Target: heavy metal transporter from a Chloroflexota bacterium.

Target sequence: MASKTLKVPNISCEHCITTIKREVRALPGVSGVEGVVDSQEVTVVNDGEKTLEKAIETLKEIGYPPAE

Starting minibinder: GPDFEIDLEGEDFSEEELEKLAPDIVIQALRAFKRARERGGISDELVRYIKRGIRAFERGIKNTNSPEMRKHFRANRDMLRQLLREVERARRQ

Predicted structure:
Amino acid sequence: MASKTLKVPNISCEHCITTIKREVRALPGVSGVEGVVDSQEVTVVNDGEKTLEKAIETLKEIGYPPAE
Amino acid sequence: GPDFEIDLEGEDFSEEELEKLAPDIVIQALRAFKRARERGGISDELVRYIKRGIRAFERGIKNTNSPEMRKHFRANRDMLRQLLREVERARRQ
């Protein structure tokens, strides 16, 4: 079980976090998603690098590309 | 239409409604663009939806007294503006 915190500059309010949680939590292998509006960070708890890559791709597809 | 669960035609959203729906409006437009590119054609309906979304956010920016809300609406408007540029570029090709 791994955890990765990503900077997501398009986060502007709690509704962004709610949407990100919904979309990323739906991915197989994701066991947790948390976000912080003020720092624009999303933390993904995942089962490995392939799952993390899919989470990052999902973030890009929904308009929240991580800055890296 | 049936491609967009959030119908922007003829609607004045309350500030609270627009705040809640804003990320989903953008996501629906992004996904519609992806599908349109896969089908090989970008519809006038998609362009109209994006433009209506931009106008809705511009009204929200103008009407709100909250700096946090204005920032939220501006961020989502800017995402749709960028998408519109990509959509229009794709139509010319």

All structures and outcomes here are computed rather than measured, so real binding may differ.

The first step is D24E, in helix 1 of the binder. The starting design has no reliable placement on the target, so D24 has no assignable contacts. Predicted affinity is essentially unchanged, and the start remains the incumbent, or best design so far. The longer acid leaves the placement uncertain.

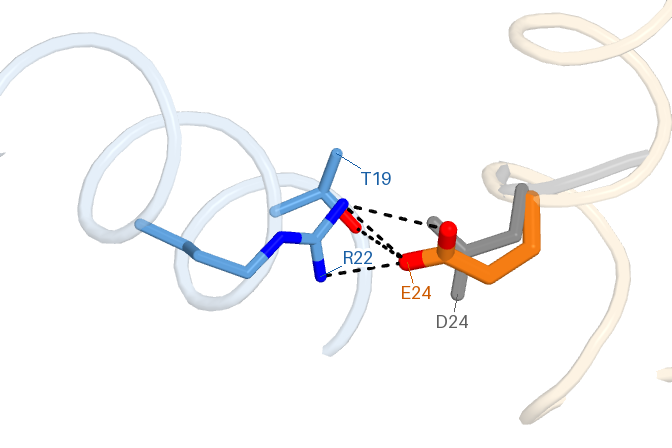
D24E near target T19 and R22, with the old side chain in gray, the new one in orange and target residues in blue. In every panel, a dashed line is a polar contact in that particular model; only those that persist from model to model count as bonds in the text.

K34L replaces a helix 1 lysine, whose partners are also unknown, with a hydrophobic residue. The calculation disfavors it, so K34 stays. With neither version docked convincingly, contacts cannot explain why.

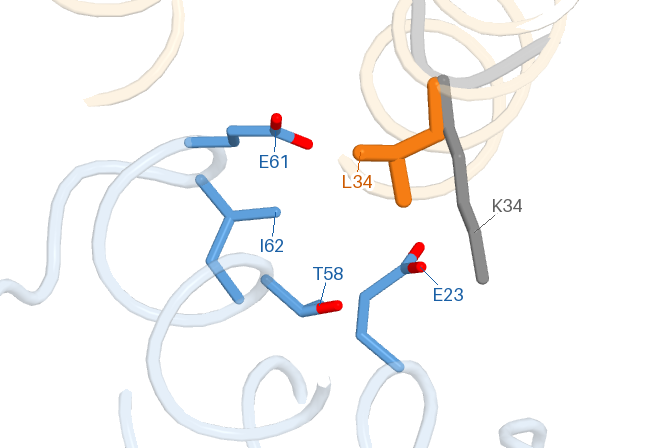
K34L with target E23, T58, E61 and I62, the old binder superimposed on the new pose.

L30N makes another helix 1 position polar, again with no dependable contacts to start from. Predicted affinity rises, and this becomes the incumbent. The binder now has a defined pose, with N30 grazing target E61, I62 and G63. A small amide may suit this partly polar helix end better than leucine does.

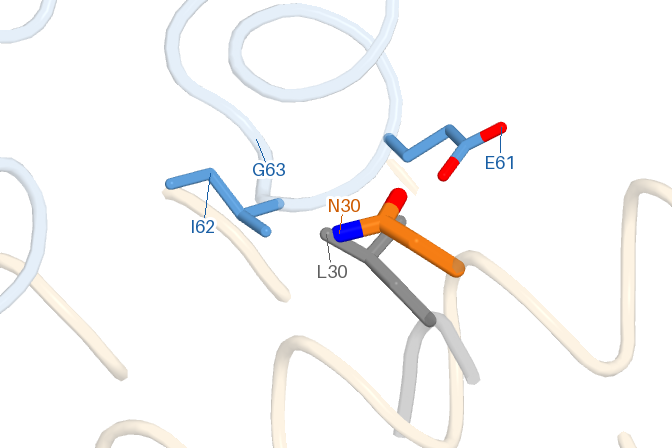
L30N beside target E61, I62 and G63.

In helix 3, K71A/H72P changes a lysine lying against target C13 and a histidine against target H15. Predicted binding holds level, and the pair is not kept. A71 has no persistent contact, while P72 meets target C13. Elsewhere, binder K20 gains target H15 and binder P23 gains target H15 and C16, while binder D24 and I27 leave target E23 and binder K34 loses target E57. These gains and losses may cancel.

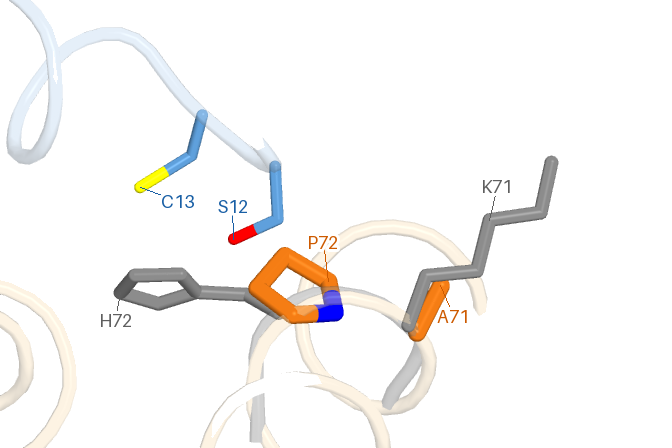
K71A/H72P with target S12 and C13, the old binder superimposed on the new pose.

N30M/R31L makes two neighbors hydrophobic. Both lightly touch target E61 and I62, with N30 also reaching target G63 and R31 target E23. Predicted affinity falls sharply, and the incumbent stands. The defined pose is gone, perhaps because this acid-lined patch needs polar partners, though neither mutation can be blamed individually.

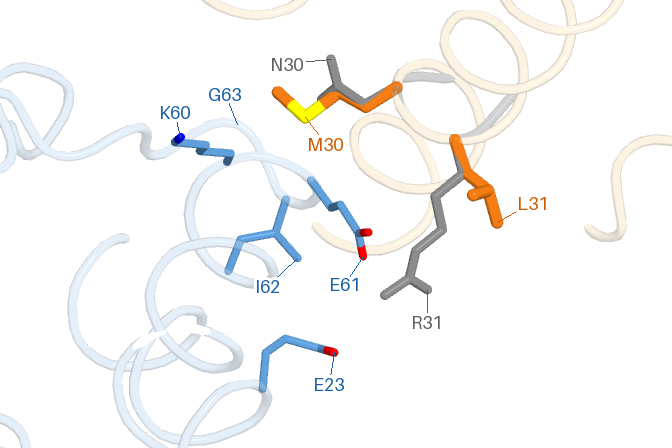
N30M/R31L overlaid on the earlier pose, with target E23, K60, E61, I62 and G63.

D24R reverses the charge of an aspartate that forms a salt bridge with target R22 but also sits near target E23. It is predicted to diminish binding and is dropped. The binder no longer docks reliably, suggesting that pairing with target R22 matters more than relieving repulsion from the neighboring acid.

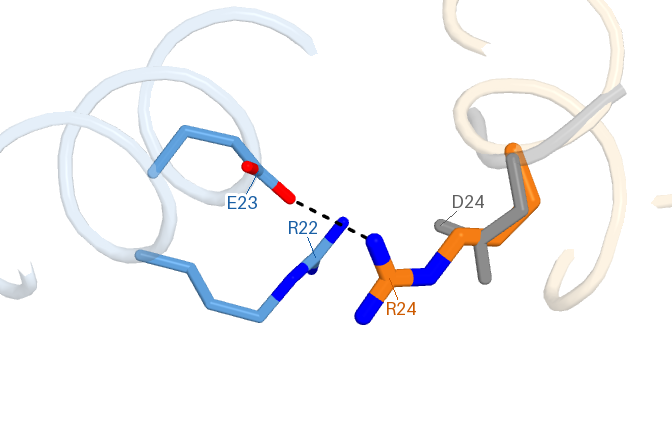
D24R beside target R22 and E23.

A75Y puts a large ring in helix 3, where alanine just brushes target S12. The calculation strongly disfavors it, and A75 stays. No trustworthy pose remains, probably because tyrosine cannot fit against this target loop.

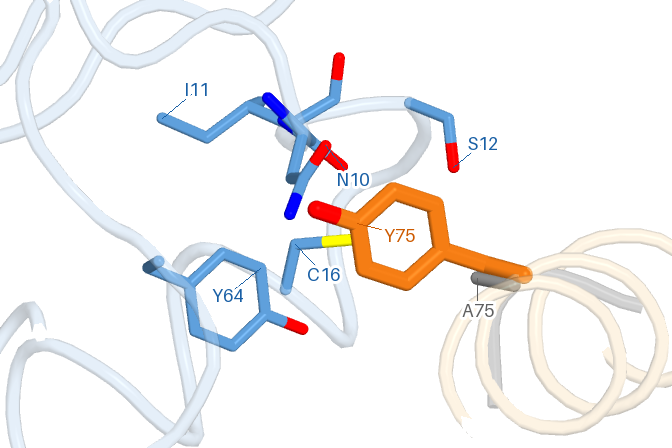
A75Y overlaid on the earlier pose, with target N10, I11, S12, C16 and Y64.

E68S removes a helix 3 acid in marginal contact with target H15. Predicted affinity decreases, so it is discarded. S68 makes no lasting contact, and the interface rearranges elsewhere as it does with K71A/H72P. Since that step is neutral, the rearrangement does not readily explain this loss.

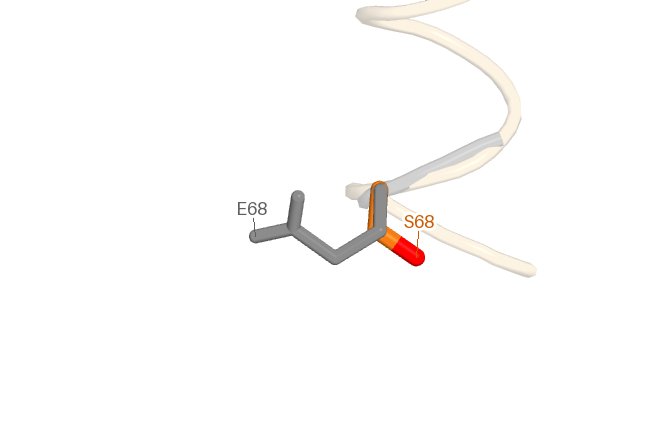
E68S, the old binder superimposed on the new pose, with no target residue near enough to draw.

I27A trims a helix 1 side chain resting on target E23 and I62. The calculation is indifferent, and the incumbent holds. A27 retains only target I62. Binder K20 and P23 gain contacts around target H15, possibly offsetting losses that include binder K34's bridge to target E57 and binder H72's contact with target H15.

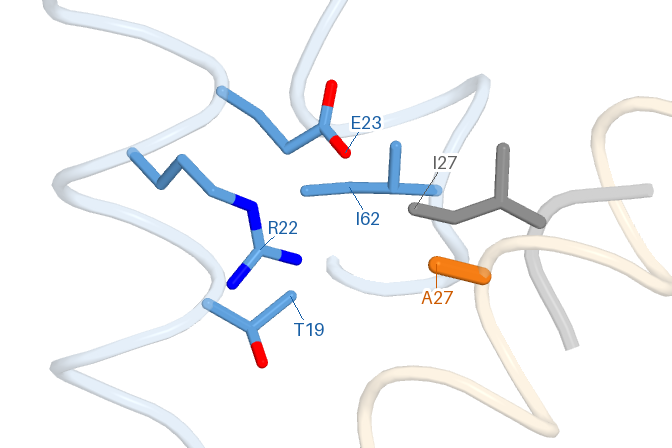
I27A among target T19, R22, E23 and I62.

P23A replaces a helix 1 proline that leans on target T19. Predicted affinity hardly moves, and proline stays. Alanine reaches the same threonine, so either small side chain seems adequate in this pose.

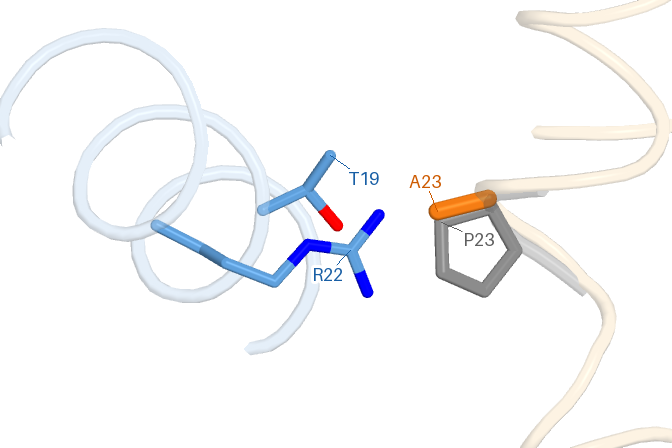
P23A near target T19 and R22.

M79F alters a helix 3 methionine nestled against target G63 and Y64. This is predicted to destabilize the complex severely and is rejected. The placement becomes uncertain, plausibly because a rigid ring cannot follow the loop surface as flexible methionine can.

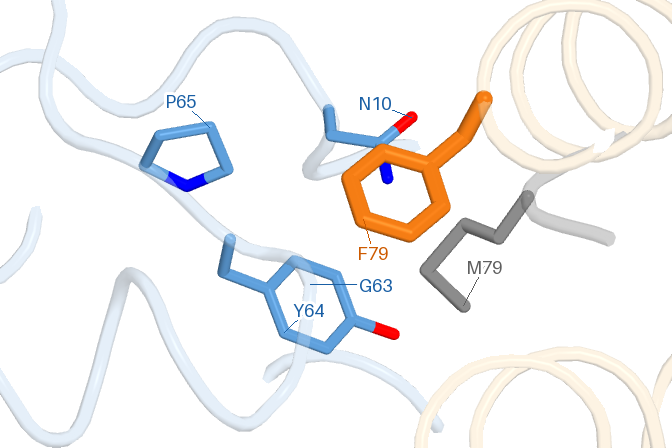
M79F with target N10, G63, Y64 and P65.

K34R keeps the charge of a lysine that bridges to target E57 and E61. Predicted binding is about the same, so the incumbent remains. Arginine pairs only with target E61, hinting that the other bridge is dispensable.

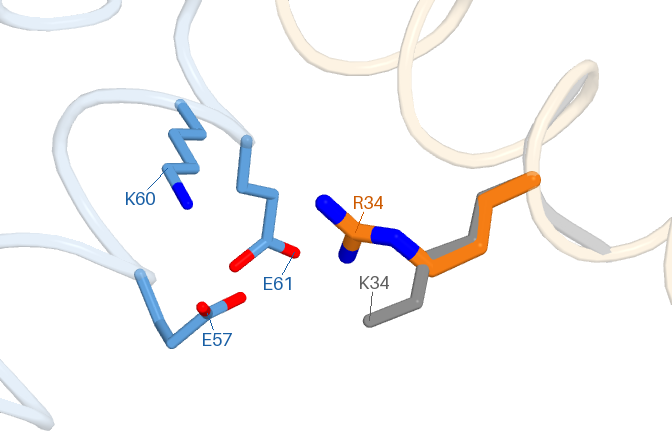
K34R beside target E57, K60 and E61.

I27V takes a single carbon from the isoleucine contacting target E23 and I62. Predicted affinity increases, giving a new incumbent. The pose shifts, with V27 on target I62, binder K20 on target H15, and binder P23 on target H15 and C16. Binder D24 escapes the like charge of target E23, while binder K34 and H72 lose target E57 and H15, respectively. Alanine produces similar contact changes without a gain, so valine may be small enough to permit the shift while preserving more hydrophobic packing.

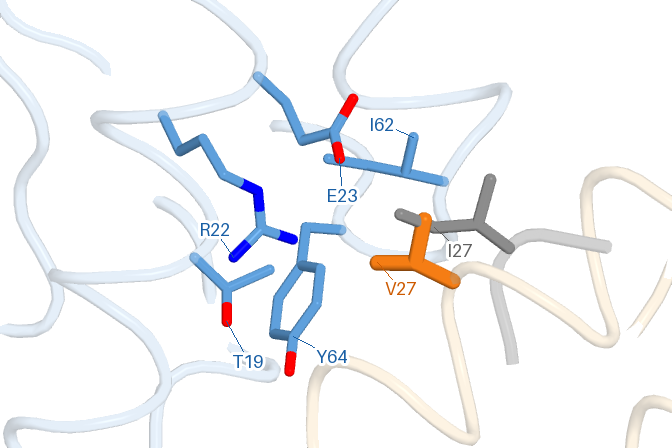
I27V among target T19, R22, E23, I62 and Y64.

K20S/D24L changes the lysine against target H15 and the aspartate that now hydrogen-bonds to target T19 and pairs with target R22. The combination is disfavored by the calculation and set aside. S20 still meets target H15, but L24 offers only nonpolar contact with target T19. Losing the aspartate's polar interactions is a plausible cause, although the mutations are not tested separately.

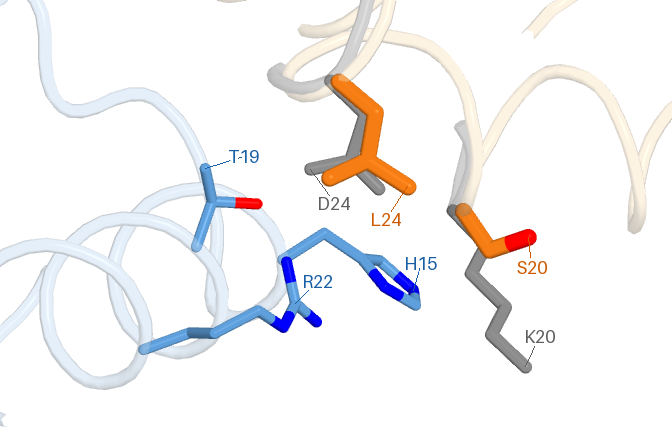
K20S/D24L with target H15, T19 and R22.

K34H replaces a lysine that now simply rests against target E61. Predicted affinity is steady, and the mutation is not adopted at this step. Histidine keeps that contact, and binder N30 settles against target G63. A full positive charge seems unnecessary here.

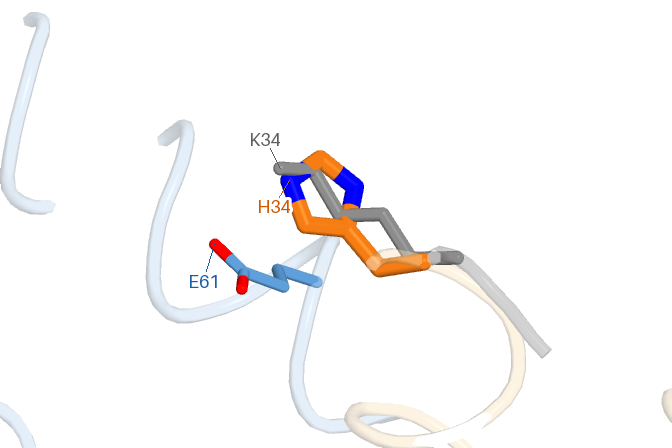
K34H beside target E61.

E19Y exchanges a helix 1 glutamate lying along target H15 for an aromatic residue. It is predicted to boost binding and joins the incumbent. Y19 covers target C13 as well as H15, and its ring probably gives the cysteine and imidazole a broader packing surface.

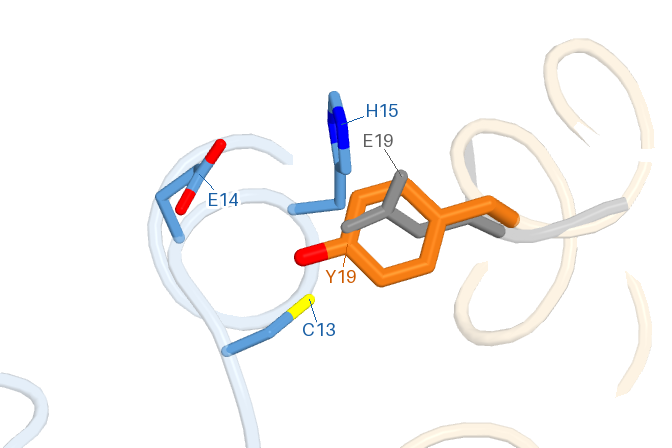
E19Y with target C13, E14 and H15.

K34H/A75V changes the lysine against target E61 together with the alanine skimming target S12. The calculation favors the pair, and both are carried forward. H34 keeps target E61, while V75 fits against target N10 and S12. Binder V27 gains target T19 and E23, and binder M79 gains target G63, though binder R31 loses its packing against target E61. Since K34H alone is neutral in an earlier background, valine is the likelier contributor, perhaps filling a space too tight for tyrosine.

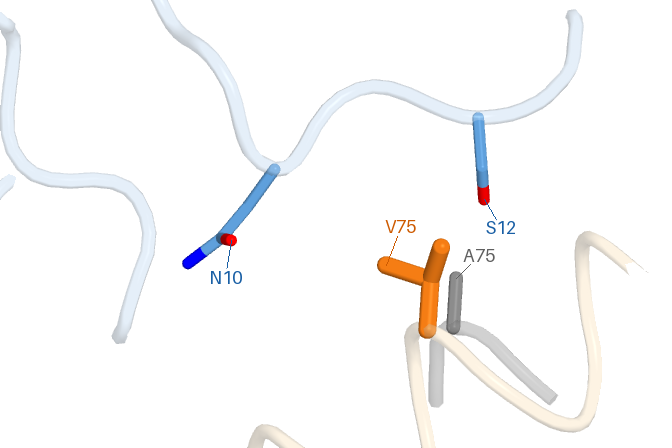
A75V beside target N10 and S12.

P23A is tried again, with the proline now touching target H15, C16 and T19. Predicted affinity falls steeply, and proline is retained. Alanine reaches only target T19. The same mutation is neutral when that threonine is proline's sole partner, so the ring appears to have become important once the pose shifted.

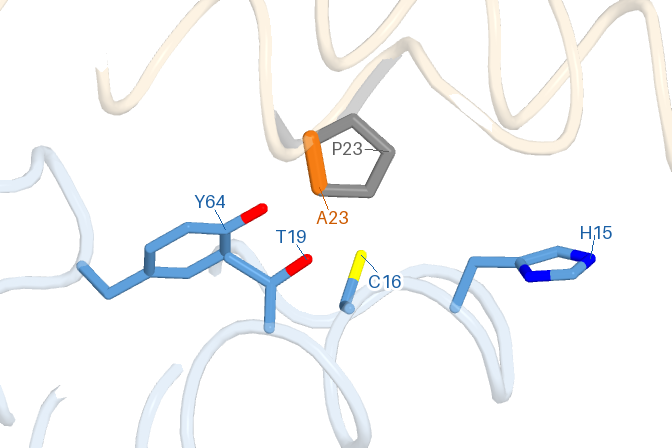
P23A with target H15, C16, T19 and Y64.

The best design overall is E19Y/I27V/L30N/K34H/A75V, with a confidently modelled interface and predicted binding far better than at the start.

Final sequence: GPDFEIDLEGEDFSEEELYKLAPDIVVQANRAFHRARERGGISDELVRYIKRGIRAFERGIKNTNSPEMRKHFRVNRDMLRQLLREVERARRQ

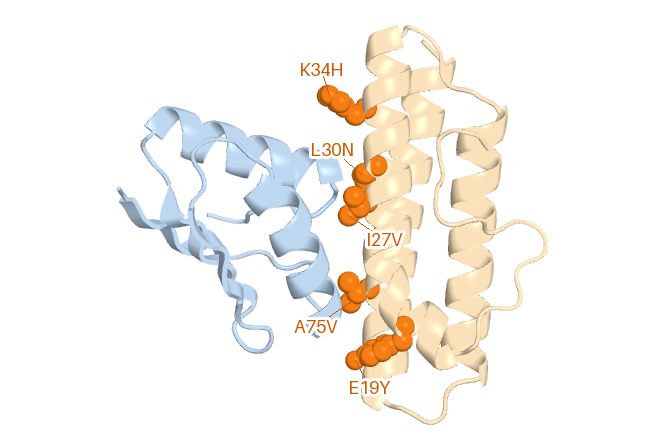
The final complex, with the target in pale blue, the binder in pale orange and side chains that differ from the start as orange spheres.

The predictions favor a binder whose helix 1 combines close packing with matched charges. That means an aromatic at position 19 against target C13 and H15, proline at 23 against target H15, C16 and T19, and a compact valine at 27 against target T19, E23 and I62. An acid at 24 engages target T19 and R22, while binder R31 forms salt bridges with target E23 and E61 in the final model. Position 30, beside target I62, favors asparagine over leucine. Position 34, beside target E61, accepts lysine, arginine or histidine.

On helix 3, the predictions favor moderate size against the target's loops: valine at 75 on target N10 and S12, and flexible methionine at 79 on target N10, G63 and Y64. Binder H72 adds a hydrogen bond to target S12, though its importance is not established. The calculations argue against bulky rings at 75 or 79, a positive charge at 24, making 30 and 31 hydrophobic together, and trimming binder P23 once it sits against target H15 and C16.